Client: The target is an EthD domain-containing protein from Rachicladosporium: MTNLELKDPKVSAPNSSSDGKIGQGLLKRRAGTSHEAFRQYYIEHHGPVALPWCFAMNVKYYAQIHKPLRWANDAVREKYSQTTDLEQWDAVAKMLFPINFDFAEWFASSSVGKRYFQDVILPDERRFLLSNAMEHLQGVDAGSVVGDRVVLIADGKAAVDFQQWEKLFDATE

The starting nanobody is: QVQLVESGGGLVQAGGSLRLSCAASGFIALPYYMYWYRQAPGKEREWVAAISVVDGSTEYADSVKGRFTISRDNAKNTVYLQMNSLKPEDTAVYYCYVNSFGQYWGQGTQVTVSA

A model of the two together, with the target as the first chain:
């Protein structure tokens, strides 16, 4: 599979606008795993696993930002450095959602989305993220963290093969 | 734009109860949690309780476990903190907080527990 060859340094990261909002969160790896194992699993397995769910939420852009992580500028560093040590975090998930997206409403109304999360997403997260779900994710402002960017959805289209997971999602009732 | 609006604070005698509410709208989340924090005068803000919107799981700080209960109402997109057996040490401004793909704080509601 050559999906990692589709990584394009010229694909611009979108900003929040009237067309959508960027959500961005720091992720922490499962205890006892190396950074290299975490990076490989997140890019090559969990990324594709998440794509059908992202498409169901109408996410038009999804990127992972990998180590080395740094704050985008001095003002951002000042805002976060007393509460957040980037060295303790392993990656960033960055997604463009519809402008009026409400996860709680969507999750409550989407039986397929809820089941796929519970049966597929959450168990997969437990394989590579810190086991305490409330501690493995921390939201940060859009554009606040820079690092090694890997794009999985650009302009509403997958940048990696996820056919296995698309088929599984479509079969979920 | 995310909006968090707390209510239900007030003055209560020790041993009493209060129920705090947080009405939430405009969330960007995947997955997300809703939290209660509190800040007593002269102290740093501290975590009190958390609930997952996704699976309903809850966690509590040791100082409130067994006395406080966090819950939510999906139909109203509202999270509650039922505070029982209140102590003067619970006196603080209570904040609703969402940590999803963004960090959002409410304005806070004052709880005062008199001896």
């Amino acid at each position: 599979m050559t999906n990692l060859e589709l990584k394009d340094p010229k694909v611009s990261a979108p900003n929040s606008s009237s067309d959508g909002k960027i959500g961005q969160g720091l992720l922490k790896r499962r205890a006892g795993t190396s950074h290299e194992a975490f990076r490989q699993y997140y890019i090559e397995h969990h990324g594709p696993v998440a794509l059908p769910w992202c498409f169901a939420m109408n996410v038009k852009y999804y990127a992972q930002i990998h180590k080395p992580l740094r704050w985008a500028n001095d003002a951002v560093r000042e805002k976060y450095s007393q509460t957040t040590d980037l060295e303790q975090w392993d990656a960033v998930a960055k997604m463009l959602f519809p402008i009026n997206f409400d996860f709680a409403e969507w999750f409550a109304s989407s039986s397929v989305g809820k089941r796929y999360f519970q049966d597929v997403i959450l168990p997969d997260e437990r394989r590579f993220l810190l086991s305490n779900a409330m501690e493995h994710l921390q939201g940060v402002d859009a554009g606040s963290v820079v690092g090694d960017r890997v794009v999985l959805i650009a302009d509403g289209k997958a940048a990696v093969d996820f056919q296995q997971w698309e088929k599984l999602f479509d079969a979920t009732e | 734009q995310v909006q968090l609006v707390e209510s239900g604070g007030g003055l209560v005698q020790a041993g009493g109860s209060l129920r705090l509410s947080c009405a939430a709208s405009g969330f960007i989340a995947l997955p997300y949690y809703m939290y209660w924090y509190r800040q007593a005068p002269g102290k740093e803000r501290e975590w009190v309780a958390a609930i997952s919107v996704v699976d309903g799981s809850t966690e509590y700080a040791d100082s409130v476990k067994g006395r406080f209960t966090i819950s939510r109402d999906n139909a109203k997109n509202t999270v509650y903190l039922q505070m029982n057996s209140l102590k003067p040490e619970d006196t603080a401004v209570y904040y609703c907080y969402v940590n999803s793909f963004g960090q959002y704080w409410g304005q806070g509601t004052q709880v005062t527990v008199s001896a």

Consultant: None of these binders has been made or tested, so every structure and binding effect here is a prediction.

Client: Numbering each chain sequentially, what does phenylalanine in place of the binder's Leu30, in CDR1, do?

Consultant: Predicted binding is about the same, so the starting design stays. Leucine rests against the target's Trp53, Met57 and Phe103. The ring keeps Trp53 and Phe103 but loses Met57, while the binder's Glu59 leaves the target's Met134. Extra bulk seems to add nothing in this arrangement.

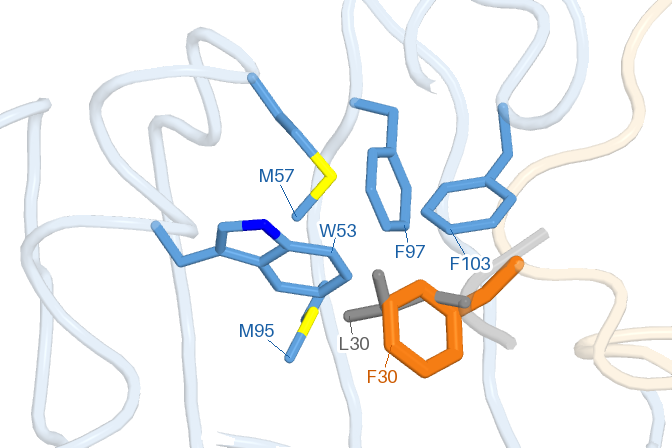
Phenylalanine (orange) replaces the binder's Leu30 (gray), with target residues including Trp53, Met57 and Phe103 in blue. These views use one predicted model apiece and draw its polar contacts as dashes; the discussion ignores those that don't recur across predictions.

Client: What about alanine in place of Val54, in CDR2?

Consultant: Little change in binding is expected, and the swap is not kept. Valine meets the target's Phe107 and Phe117. Alanine gives up Phe107, but touches Leu122 and hydrogen-bonds through its backbone to Gln118. The binder's Asp55 also gains a salt bridge with the target's Arg126, so gains and losses may cancel.

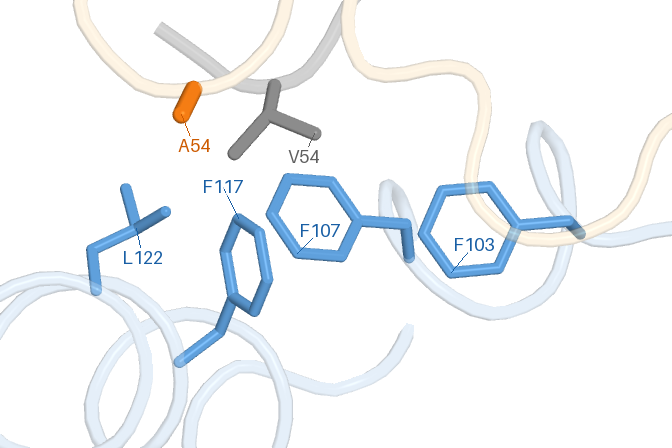
Alanine replaces Val54, shown with the target's Phe107, Phe117 and Leu122.

Client: And in CDR3, tyrosine in place of Asn99 with tryptophan in place of Gln103?

Consultant: This candidate is expected to be a much weaker binder. Asn99 hydrogen-bonds to the target's backbone at Leu137 and Gly139, and Gln103 does so at Gly139. Bulky rings probably cannot reproduce what those amides do, though the model finds no reliable placement for the candidate.

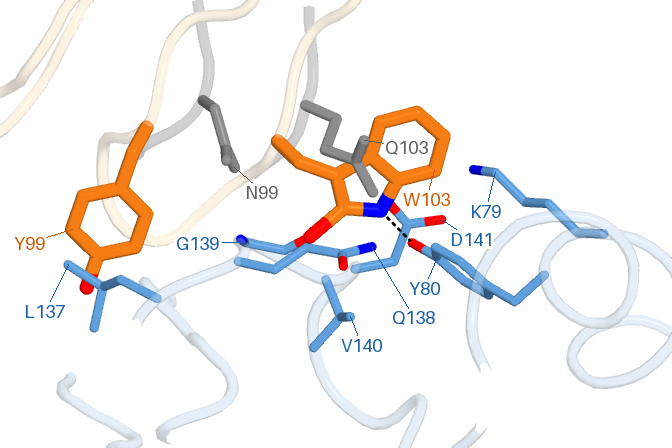
Tyrosine and tryptophan replace Asn99 and Gln103, shown with the target's Leu137, Gln138 and Gly139.

Client: Suppose CDR1 has valine in place of Ala29 and phenylalanine in place of Tyr32.

Consultant: Predicted binding is weaker. Residue 29 moves from the target's Phe103 to Lys21 and Phe97. Tyr32 had no lasting contact, whereas phenylalanine reaches the target's Trp53, Phe103 and Phe117. Those contacts look reasonable and don't explain the decline.

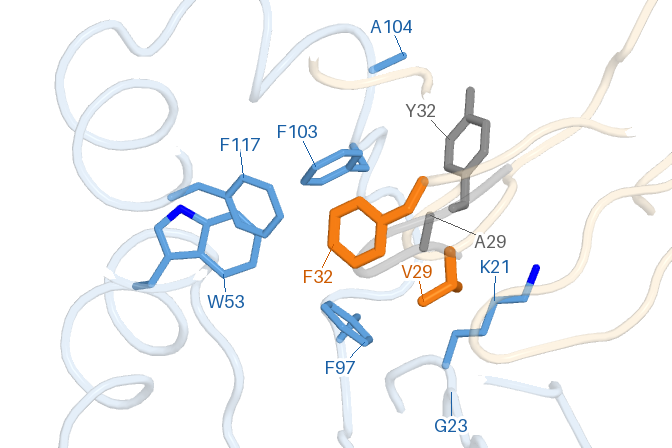
Valine and phenylalanine replace Ala29 and Tyr32, shown with the target's Lys21, Trp53, Phe97, Phe103 and Phe117.

Client: How about leucine in place of Phe27, in CDR1, and asparagine in place of Phe101, in CDR3?

Consultant: Expect a far weaker binder. Phe27 only grazes the target, but the binder's Phe101 lies across the target's strands, covering Gly23, Gln24, Gly25, Ala93, Met95, Phe97 and Leu137. Stripping the cover from this largely nonpolar patch could be costly, but the pose is uncertain and either swap may contribute.

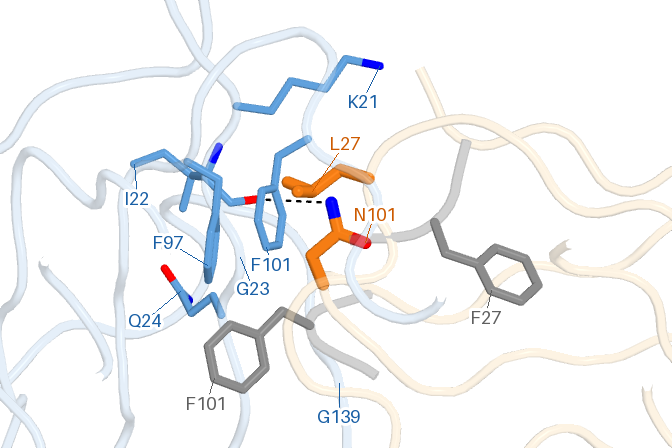
Leucine and asparagine replace the binder's Phe27 and Phe101, shown with the target's Lys21, Gly23, Gln24 and Phe97.

Client: What if the only swap is leucine in place of the binder's Phe101?

Consultant: Predicted binding hardly moves, so the starting design remains the best design so far. Leucine keeps the target's Gly23, Gln24, Met95 and Phe97, loses Gly25, Ala93 and Leu137, and adds a hydrogen bond between its backbone and that of Gln24. An aromatic ring is apparently not essential at this position.

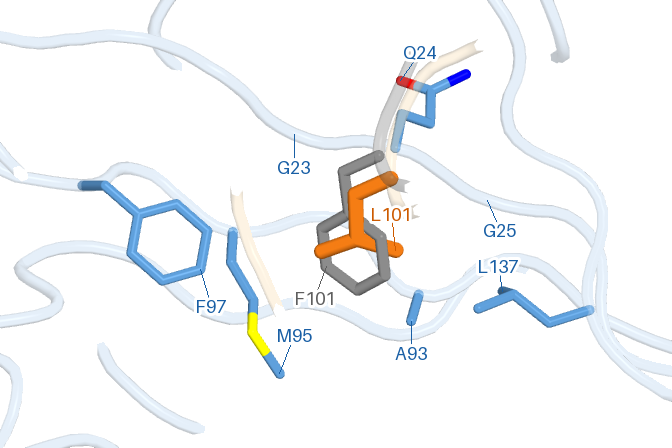
Leucine replaces the binder's Phe101, shown with the target's Gly23, Gln24, Met95 and Phe97.

Client: Take isoleucine in place of Tyr33, in CDR1, with tryptophan in place of the binder's Phe101.

Consultant: The pair is expected to make a weaker binder. Tyr33 lies against the target's helical Ala133 and Met134. Isoleucine lacks its flat face, and tryptophan may be too large for the strand patch, but without a dependable pose both explanations are tentative.

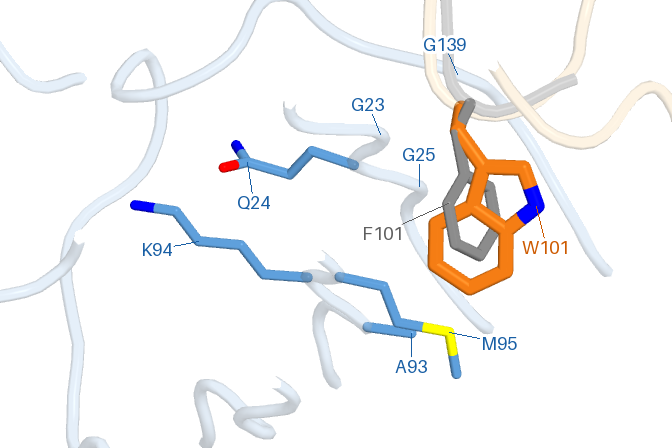
Tryptophan replaces the binder's Phe101, shown with the target's Gly23, Gln24, Gly25 and Met95.

Client: What happens with leucine in place of Phe27 and arginine in place of Asp55, in CDR2?

Consultant: Predicted binding weakens, and the binder's position becomes unclear. Neither original residue makes a firm contact in the starting design, so lost contacts offer little explanation. Reversing the charge at 55 might be unfavorable near the target's Arg126, but that swap is not isolated.

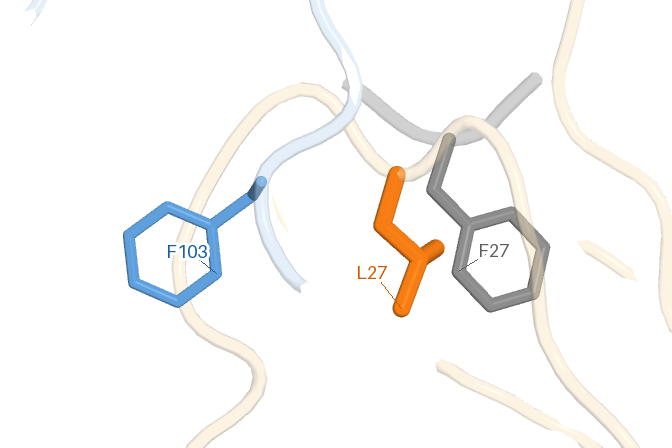
Leucine replaces Phe27, shown with the target's Phe103.

Client: And aspartate in place of Tyr33, by itself?

Consultant: That is expected to be a weaker binder. No trustworthy pose emerges, but the swap trades the ring over the target's Ala133 and Met134 for a short, charged side chain. A carboxylate is costly to pull from water, and those nonpolar residues probably offer little in return.

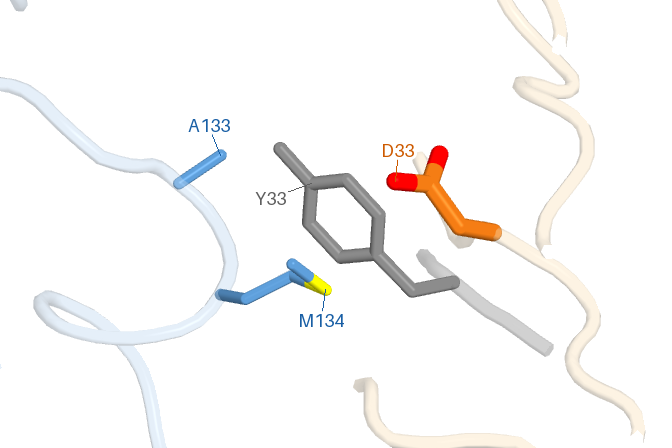
Aspartate replaces Tyr33, shown with the target's Ala133 and Met134.

Client: Consider leucine in place of Ala29 together with tyrosine in place of Asn99.

Consultant: Predicted binding is much weaker, with no settled placement. Ala29 sat against the target's Phe103, and Asn99 bonded to the backbone at Leu137 and Gly139. Both candidates with Tyr99 fare badly, which casts suspicion on losing the asparagine, although each carries another swap.

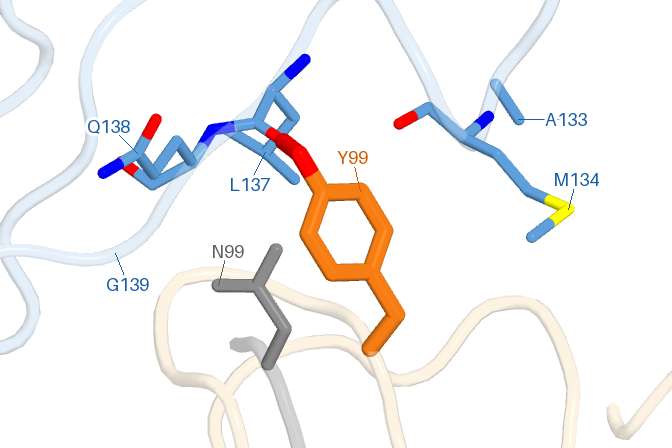
Tyrosine replaces Asn99, shown with the target's Leu137, Gln138 and Gly139.

Client: What does glutamine in place of the binder's Phe101 do alone?

Consultant: A weaker binder is expected, and its pose is unresolved. Leucine was tolerated here, while the similarly sized but polar glutamine is not. This suggests that the patch around the target's Gly23, Met95 and Phe97 prefers nonpolar cover, which this position supplies in the starting design.

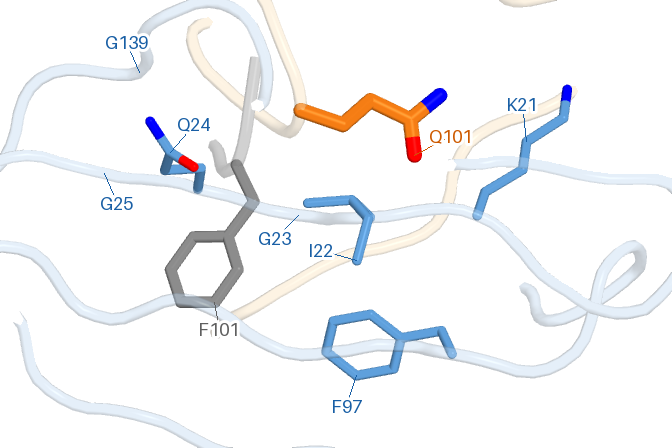
Glutamine replaces the binder's Phe101, shown with the target's Gly23, Gln24, Gly25 and Phe97.

Client: How do phenylalanine in place of Tyr32 and leucine in place of Gly102, in CDR3, fare?

Consultant: Predicted binding is far weaker. Tyr32 had no regular partner, and Gly102 just brushed the target's Gln24, Gly139 and Val140. Glycine may allow a tight fit or a backbone turn that leucine cannot, but the modelled complex is too uncertain to confirm it.

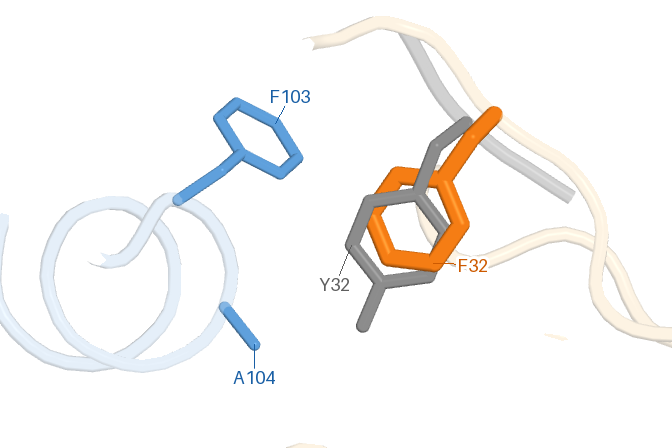
Phenylalanine replaces Tyr32, shown with the target's Phe103 and Ala104.

Client: Within CDR1, what about leucine in place of Ile28 and glutamate in place of Tyr32?

Consultant: These give what is expected to be a much weaker binder, which the model cannot place reliably. Ile28 rested on the target's Lys21 and Phe97. Leucine changes that fit, while glutamate may bring a charge close to the target's aromatic Phe103 and Phe117. The two effects cannot be separated.

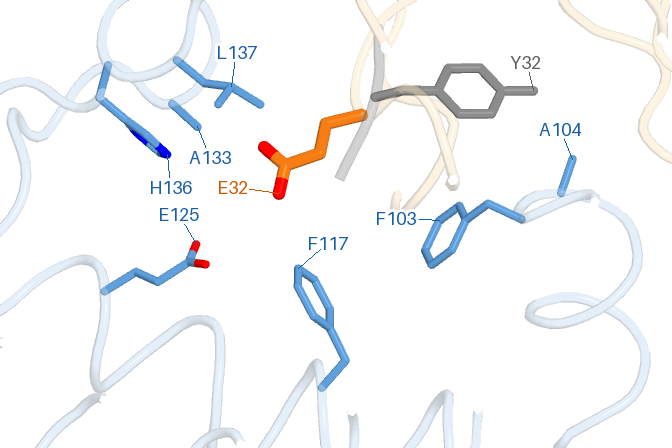
Glutamate replaces Tyr32, laid onto the earlier design's pose near the target's Phe103, Phe117 and Glu125.

Client: Now aspartate in place of Asn99 and proline in place of Ser100, both in CDR3?

Consultant: Much weaker binding is predicted, without a convincing pose. Ser100 hydrogen-bonds backbone to backbone with the target's Gly139, beside the bonds from Asn99. Aspartate lacks asparagine's side-chain donor, and proline has no backbone NH and restricts the loop, so either could disrupt this pairing.

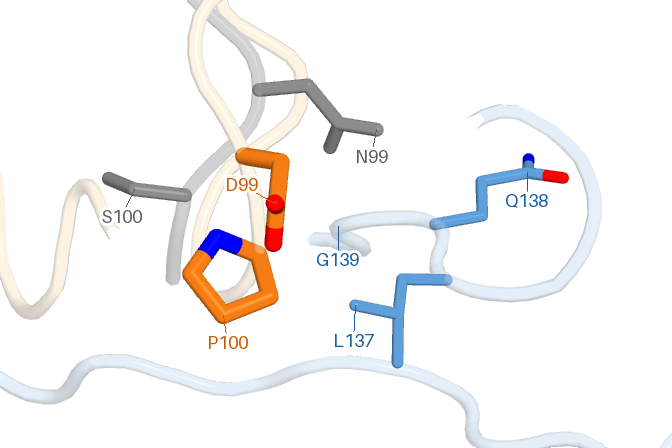
Aspartate and proline replace Asn99 and Ser100, shown with the target's Leu137, Gln138 and Gly139.

Client: And aspartate in place of Ile28 with glycine in place of Val54?

Consultant: The candidate is expected to be a weaker binder. Both swaps remove nonpolar side chains, one from the target's Lys21 and Phe97, the other from Phe107 and Phe117. Lost packing is a plausible cause, though the pose is doubtful, and nothing establishes that aspartate pairs with Lys21.

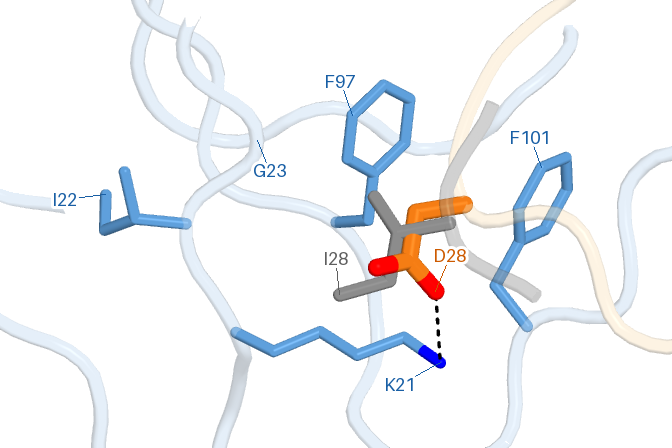
Aspartate replaces Ile28, shown with the target's Lys21, Phe97 and Phe101.

Client: What about phenylalanine in place of Tyr32 on its own?

Consultant: Predicted binding is stronger, making this the best design so far. Where tyrosine found no steady partner, phenylalanine nestles against the target's Trp53, Phe103 and Phe117. Dropping the hydroxyl probably lets the ring enter this aromatic cluster without burying a polar group. The earlier declines with Phe32 therefore point to its companion swaps, Val29 and Leu102.

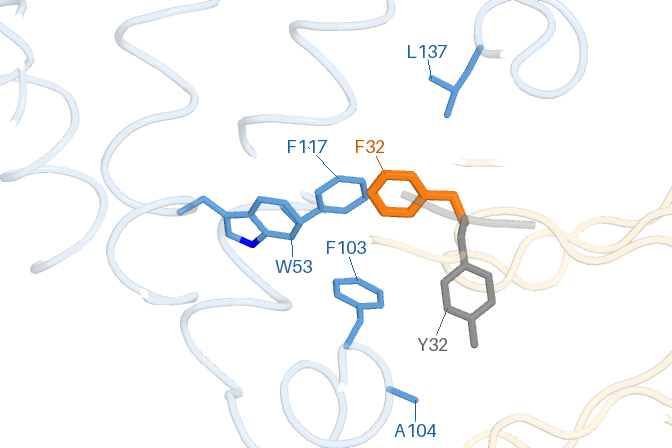
Phenylalanine replaces Tyr32, shown with the target's Trp53, Phe103 and Phe117.

Client: Keeping Phe32, what do glycine in place of Phe27 and threonine in place of the binder's Phe101 do?

Consultant: The result is expected to be a stronger binder and becomes the best design so far. Phe27 had settled against the target's Lys21 and Phe97, while glycine only skims the surface. Threonine retains just Gly23 of the strand patch.

CDR1 also rearranges. The backbone of Ile28 gains hydrogen bonds to the target's Asp102 and Phe103, Leu30 moves from the target's Phe103 to Gly23, and Phe32 loses Trp53 and Phe117. The smaller residues may make room for this new fit, but neither can be credited alone.

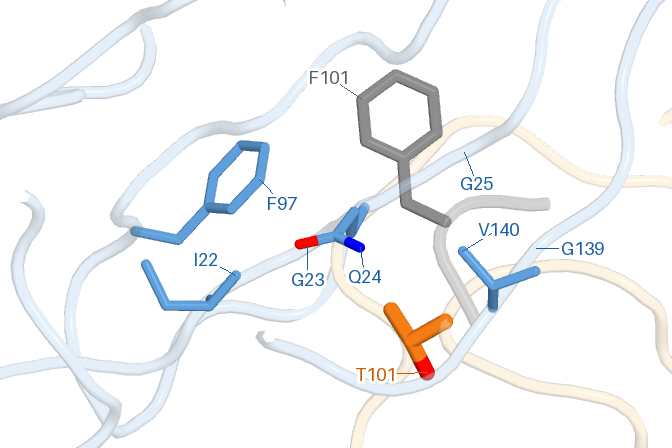
Threonine replaces the binder's Phe101, shown with the target's Gly23, Gln24 and Phe97.

Client: From there, what about phenylalanine in place of both Gly27 and Leu30?

Consultant: Predicted binding is much stronger, and both swaps are kept. The restored Phe27 lies along the target's Lys21, Ile22, Gly23 and Phe97. Phe30 holds leucine's contacts with Gly23, Gln24 and Phe97 and extends to Leu137. The binder's Pro31 gains the target's Phe117 and Asn99 regains its bond to Leu137, though some contacts go, including Ile28's bond to Asp102.

Phe30 now covers much of the patch once occupied by the binder's Phe101. That may be why a swap that was neutral earlier fits here, although its share of the gain cannot be separated from Phe27's.

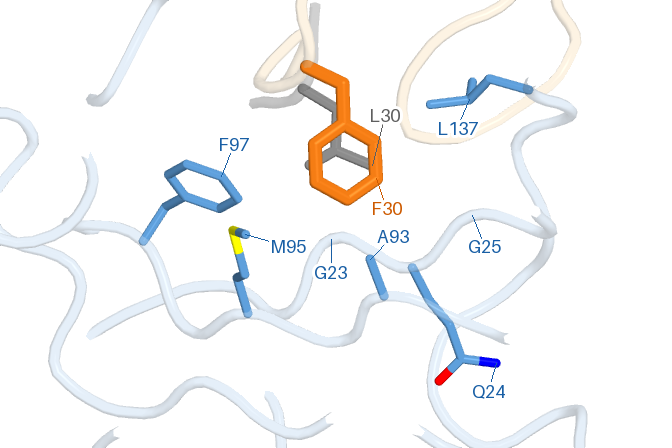
Phenylalanine replaces Leu30, shown with the target's Gly23, Gln24, Phe97 and Leu137.

Client: Which design comes out best overall?

Consultant: That last candidate, with Phe30, Phe32 and Thr101 as its differences from the start. It is expected to be a much stronger binder, and its interface is modelled with confidence. Its sequence is: QVQLVESGGGLVQAGGSLRLSCAASGFIAFPFYMYWYRQAPGKEREWVAAISVVDGSTEYADSVKGRFTISRDNAKNTVYLQMNSLKPEDTAVYYCYVNSTGQYWGQGTQVTVSA

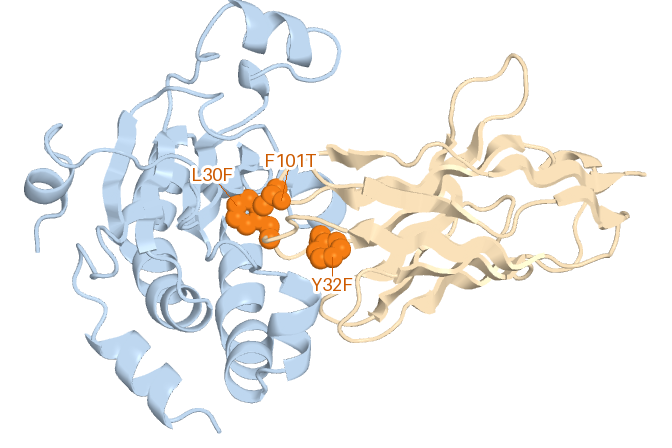
The final complex, with the target pale blue, the binder pale orange and side chains differing from the start as orange spheres.

Client: So what does this target want from a binder?

Consultant: The predictions favor nonpolar cover on the target's strands around Gly23, Phe97 and Leu137. Phenylalanine or leucine at binder position 101 supplies it in the starting arrangement. The preferred design uses Phe27 and Phe30, with a small threonine at 101.

The target's aromatic helical surface, around Trp53, Phe103, Phe107 and Phe117, suits nonpolar side chains too: the binder's Pro31, Phe32, Val53 and Val54. The binder's Tyr33 and Tyr35 lay their rings against the target's Met134.

Polar groups are favored where they have partners. The binder's Asn99 and Ser100 bond to the target's backbone at Leu137 and Gly139, Ile28's backbone pairs with the target's Phe103, and framework Asn77 bonds to the target's Asp102.

The predictions argue against aspartate at binder position 33, and against glutamine at 101 while that position covers the strands. On less direct evidence from paired swaps, they also discourage larger residues at 29 and 102, negative charge at 28 or 32, and disturbing Asn99 and Ser100.